Designing a nanobody against Brugia dienoyl-CoA isomerase

The surface this nanobody covers combines loops rich in charged side chains with helices that present leucine, isoleucine and tryptophan. It belongs to the mitochondrial Delta(3,5)-Delta(2,4)-dienoyl-CoA isomerase of Brugia. All structures and outcomes here come from computed predictions, not from measurements.

Target sequence: MNKKISVLQQFSNFRNTRKFTLSTFSGLDFIEVIQHSEHVFNVKLNRPEIRNAFTLPFWRELRSVFDHLAINSKCRSIVLSAVGKSFCAGINIKAGSDQLAAIIRNNTLDTGRKSLKLRELIATCQDSFTSLEKCPKPVIAAIHGHCIGAGISLAAAADIRYASKDAVFSVKVS

Starting nanobody: EVQLVESGGGVVQPGGSLRLSCVASRITFGLLIMAWYRQTPGNQRDWLATIFSDDSTDYADSVKGRFTVSRDNAKNTVYLQMNSLRPEDTALYYCRDMWEGYWGQGTLVTVSS

Numbering is sequential along each chain, with no antibody scheme. Target residues are marked as such; all others belong to the binder.

At the start, Phe29 in CDR1 and Trp99 in CDR3 lie against the helices. CDR2 and nearby framework residues meet the target loop carrying Glu49, Ile50 and Arg51, while Arg96 in CDR3 pairs with target Asp29. Each design is made from the running best and compared with it.

1. Q: What happens with I33L in CDR1 and D58Y in CDR2? A: The pair is predicted to impair binding greatly. Ile33 originally touches target Ile50, and Asp58 forms a salt bridge with target Arg51, which tyrosine cannot make. The variant cannot be placed reliably on the target, so the cause is uncertain.

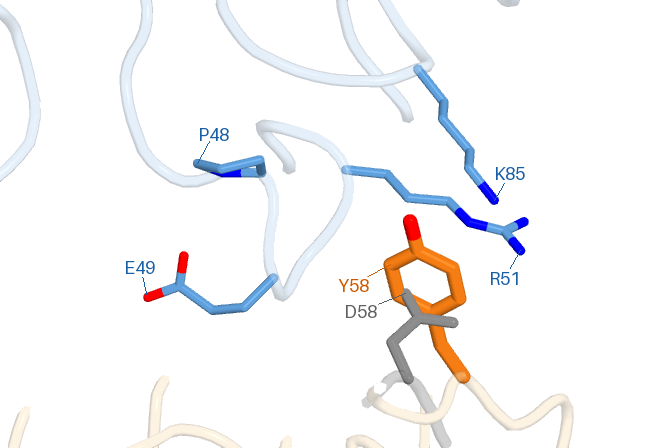
D58Y near target Glu49 and Arg51, with the old side chain gray, the new one orange and target residues blue. In every panel, a dashed line is a polar contact in that particular model; some don't hold up in repeat predictions, and the text doesn't count them.

2. Q: How do F52E and D58M, both in CDR2, fare? A: Predicted binding is about unchanged, and the start remains the running best. Phe52 rests against target Ile50 and Arg51, whereas Glu52 forms a salt bridge with that arginine and a hydrogen bond with target Asn92. Met58 trades the old salt bridge for contact with target Glu49. Relocating the acid may offset its removal.

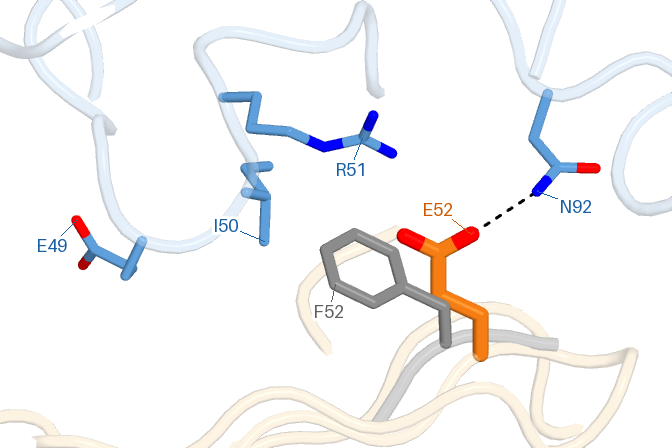
F52E with target Ile50, Arg51 and Asn92.

3. Q: What about D54E in CDR2 with G101R in CDR3? A: This is a poorer predicted binder. Both positions start with little contact. Glu54 now hydrogen-bonds to target Asn92, and Arg101 forms salt bridges with target Asp29 and Glu61. However, Phe29 leaves target Leu56 and Ile33 leaves target Ile50, and the new polar bonds may not repay that lost hydrophobic packing.

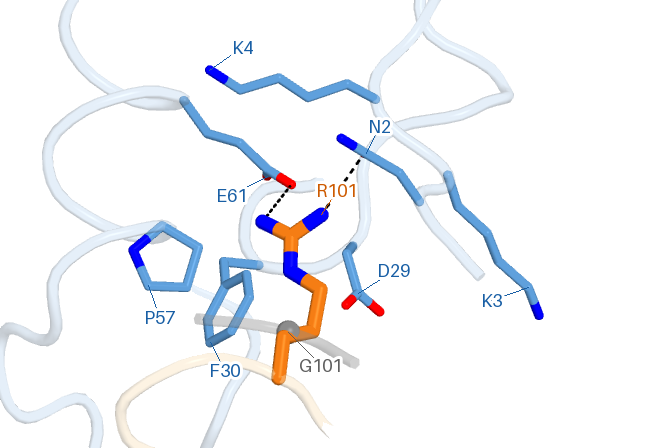
G101R with target Asp29, Phe30, Pro57 and Glu61.

4. Q: What do F29H in CDR1 and E100V in CDR3 do? A: They are predicted to weaken binding. Phe29 nestles against target Leu56 and Ile103, but the more polar histidine meets target Gln99 instead. Val100 only grazes target Leu56, which Glu100 lay against. Poorer coverage of this greasy patch is a plausible cause.

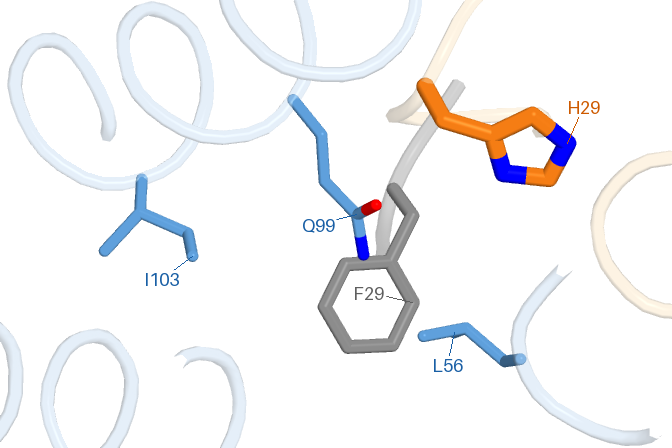
F29H with target Leu56, Gln99 and Ile103.

5. Q: How does F29L with F52M compare? A: It is inferior by the score. Met52 keeps the phenylalanine's contacts with target Ile50 and Arg51, but Leu29 finds no stable partner, and Arg96 loses its salt bridge. Hydrophobicity alone may not suffice at position 29.

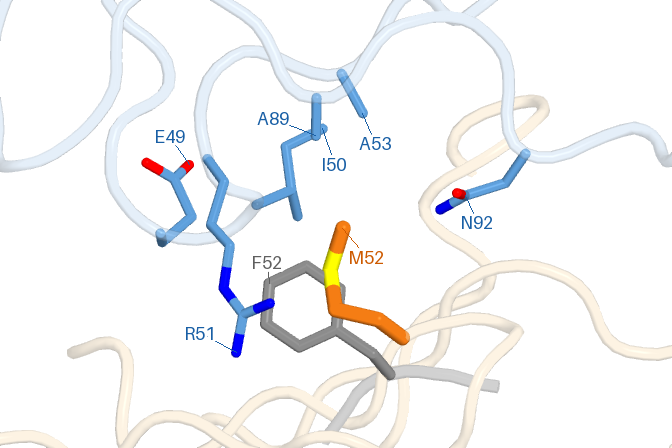
F52M with target Ile50 and Arg51.

6. Q: What follows from L32T in CDR1 and S56I in CDR2? A: The design is predicted to bind far more weakly. Leu32 only brushes target Gln99, while Ser56 hydrogen-bonds to target Arg51, and isoleucine lacks serine's hydroxyl. With no dependable model of the new complex, the size of the drop is unexplained.

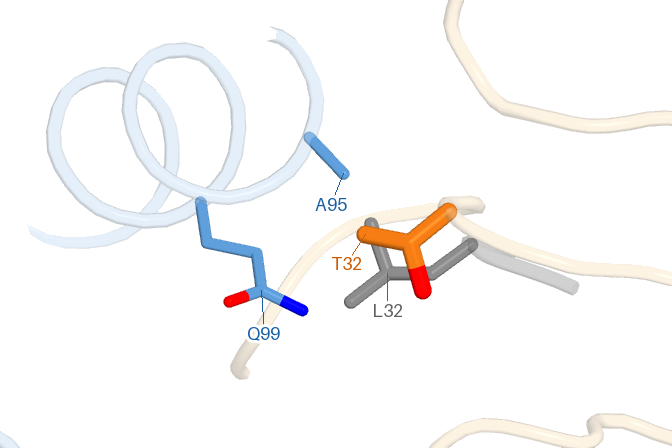
L32T with target Ala95 and Gln99.

7. Q: What if CDR2 takes T50R and T57K? A: The result is a much poorer predicted binder, with no clear docking position. Thr50 hydrogen-bonds to the backbone of target Glu49, and Thr57 skims target Arg51. Long, positive side chains might crowd this loop or repel its arginine.

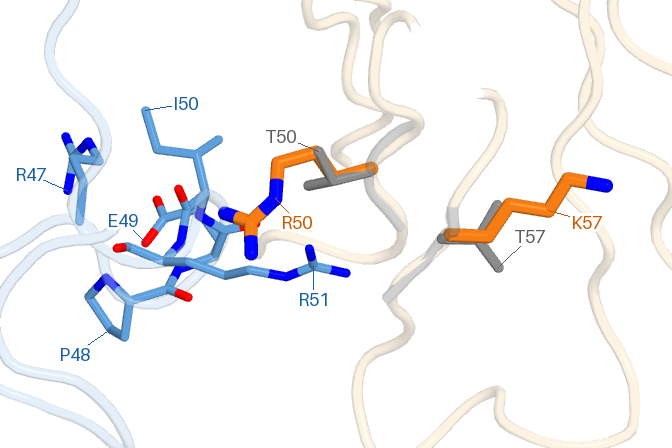
T50R and T57K laid onto the earlier design's pose, beside target Glu49, Ile50 and Arg51.

8. Q: And T50P combined with G101R? A: This pair is predicted to weaken binding sharply, and the modelled placement is unreliable. Gly101 lies at the edge of target Pro57, and arginine there still allowed a defined complex in design 3. Suspicion therefore leans toward proline, which constrains the backbone and has no hydroxyl to offer target Glu49.

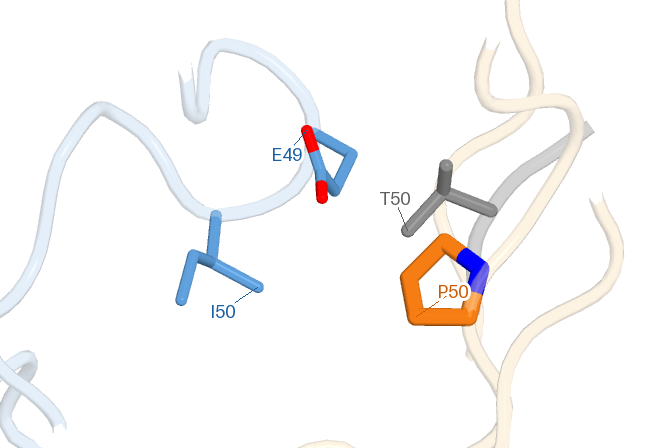
T50P with target Glu49 and Ile50.

9. Q: What is the effect of F52Y and R96D? A: The design is far inferior by the score and yields no trustworthy complex. Tyrosine adds a hydroxyl to the ring beside target Ile50 and Arg51. Aspartate reverses the charge that paired with target Asp29, possibly turning attraction into repulsion.

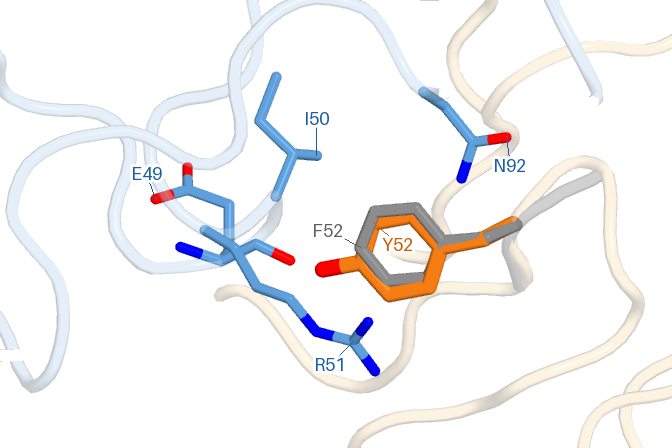
F52Y laid onto the earlier design's pose, beside target Ile50 and Arg51.

10. Q: How do F29Y in CDR1 and S53D in CDR2 fare? A: They are predicted to improve binding, and both enter the running best. Tyr29 keeps the ring's contacts with target Leu56 and Ile103 and also reaches target Leu121, although Glu100 slips off target Leu56. Position 53 stays peripheral, grazing target Asn92 instead of target Lys94 and Ala95. The longer aromatic side chain seems the likelier contributor, but it is not tested alone.

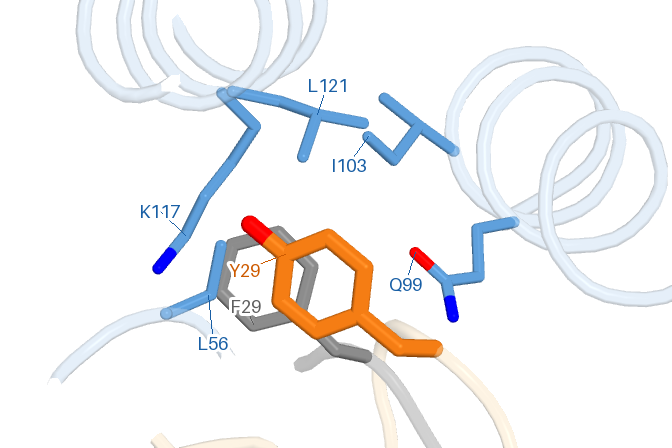
F29Y with target Leu56, Ile103 and Leu121.

11. Q: What do the neighbouring mutations F52I and D53M do? A: They are predicted to impair binding severely. Met53 gains contact with target Asp98, but Ile52 loses the ring's hold on target Ile50 and Arg51, and Ser56 no longer bonds to that arginine. A short, branched side chain may reach this loop poorly.

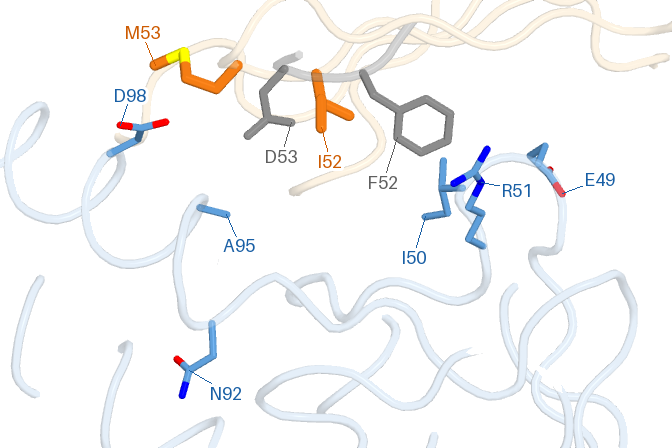
F52I and D53M with target Ile50, Arg51 and Asp98.

12. Q: What if CDR3 takes R96I and W99F? A: The design is predicted to bind more weakly. Ile96 gives up the salt bridge to target Asp29, and both it and Met98 lose contact with target Phe30. Phe99 retains the backbone hydrogen bond to target Leu56 and much of tryptophan's packing, so position 96 may be the costlier change.

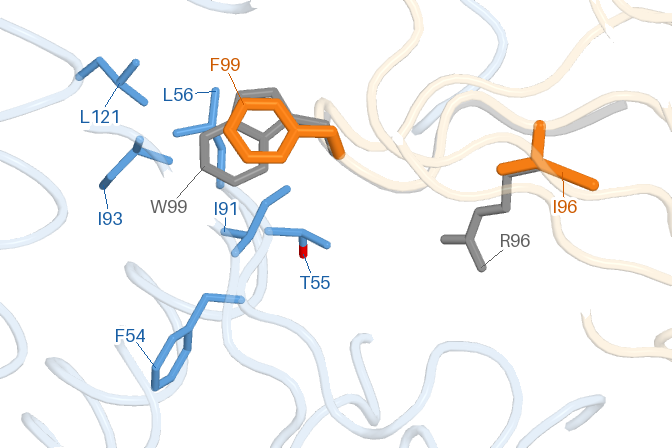
W99F and R96I, with the old binder laid onto the new pose, beside target Thr55, Leu56, Ile91 and Leu121.

13. Q: What comes of G30S in CDR1 and T50N in CDR2? A: This is a better predicted binder and becomes the running best. Gly30 had no lasting contact, whereas Ser30 makes a backbone hydrogen bond with target Gln99. Asn50 preserves the bond to the backbone of target Glu49. Leu32 gains target Ala95 and Trp99 gains target Trp59 and Leu121, suggesting a closer fit to the helices that outweighs the hydrogen bonds lost by Ser56 and Met98.

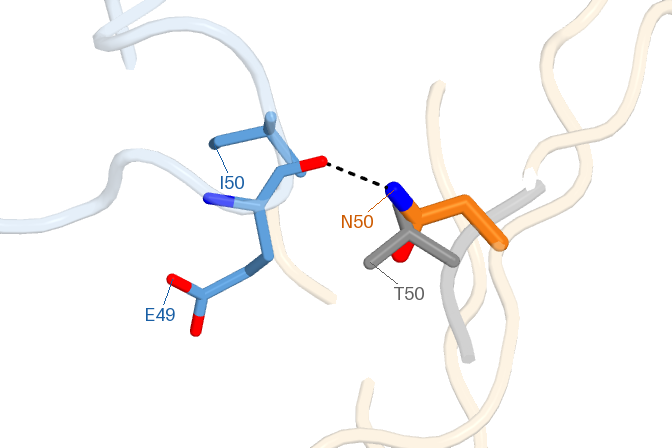
T50N with target Glu49 and Ile50.

14. Q: What happens when S30G and D53S restore the starting residues there? A: The design is inferior by the score. Ser53 removes a negative charge near target Asp98, which should be welcome. But Gly30 loses the bond to target Gln99, and Ile27 loses its backbone bond to target Asn106, hinting that serine at 30 helps seat CDR1.

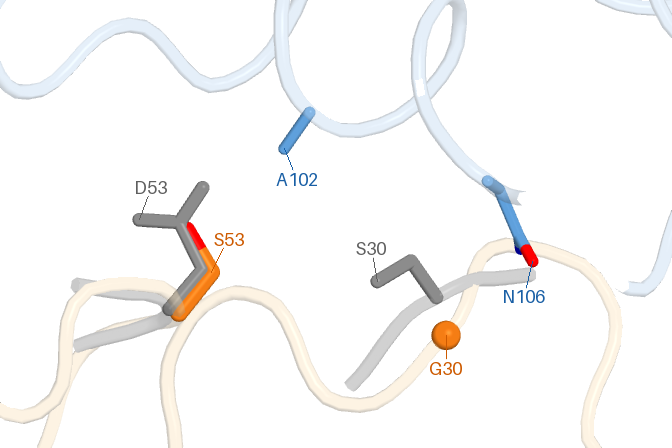
S30G and D53S, with the old binder laid onto the new pose, beside target Ala102 and Asn106.

15. Q: How about W99Q and E100P in CDR3? A: They are predicted to weaken binding greatly, leaving no credible bound arrangement. Glu100 is marginal, but Trp99 touches target Thr55, Leu56, Trp59, Ile91, Gln99 and Leu121. Glutamine probably cannot fill that space, and proline may distort the adjacent backbone bond to target Leu56.

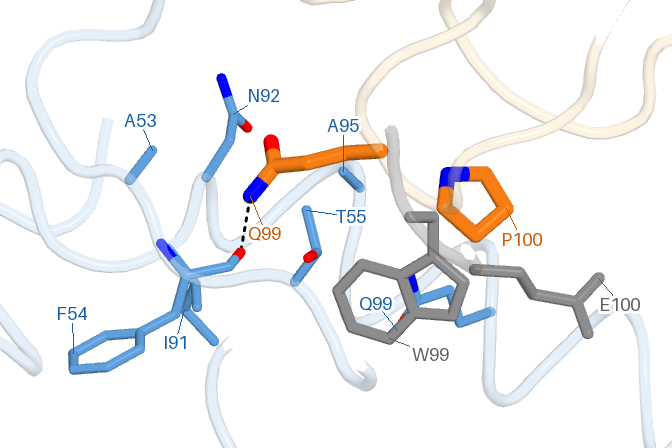
W99Q and E100P with target Thr55, Ile91 and Gln99.

16. Q: What do T28V and S30G do within CDR1? A: They give a much poorer predicted binder. Val28 lies against target Lys117 as threonine did, but Gly30 again loses target Gln99. Despite new packing at target Ile50 and Ile91, Tyr37 loses its hydrogen bond to target Glu49 and Trp99 leaves target Trp59, suggesting a broader shift in fit.

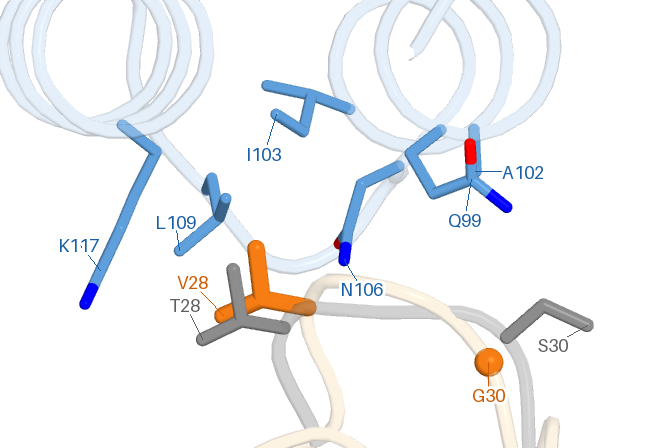
T28V and S30G with target Gln99, Asn106 and Lys117.

17. Q: How does L32Q with R96Y compare? A: It is predicted to bind far more weakly. Leu32 covers target Ala95, while Arg96 engages target Asp29 and Phe30. Making the first polar and the second neutral could disrupt both sites, though the new complex is too uncertain to tell.

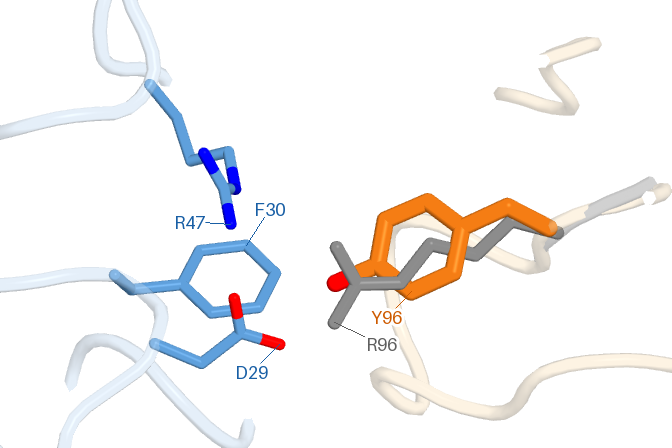
R96Y laid onto the earlier design's pose, beside target Asp29, Phe30 and Arg47.

The overall best is design 13, which carries F29Y, G30S, T50N and S53D and is predicted to bind far more tightly than the start, with a confidently modelled interface.

Final nanobody: EVQLVESGGGVVQPGGSLRLSCVASRITYSLLIMAWYRQTPGNQRDWLANIFDDDSTDYADSVKGRFTVSRDNAKNTVYLQMNSLRPEDTALYYCRDMWEGYWGQGTLVTVSS

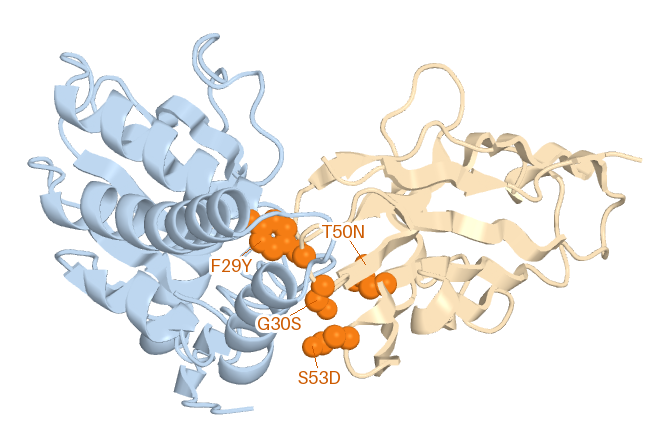
The final complex, with the target pale blue, the binder pale orange and side chains that differ from the start as orange spheres.

Because the mutations come in pairs, preferences at single positions are inferences. Against the helices, the predictions favor large aromatics, Tyr29 and Trp99, around target Leu56 and Leu121, with Ser30 bonding to target Gln99. Against the loops, they favor a compact hydrogen-bonding residue at 50, arginine at 96 facing target Asp29, and an acid near target Arg51, supplied by Asp58 or about equally by Glu52 alongside Met58.

The predictions disfavor designs with histidine or leucine at 29, a return to glycine at 30, arginine or proline at 50, isoleucine at 52, or replacements for Arg96 or Trp99. They also disfavor adding salt bridges at the expense of existing hydrophobic contacts.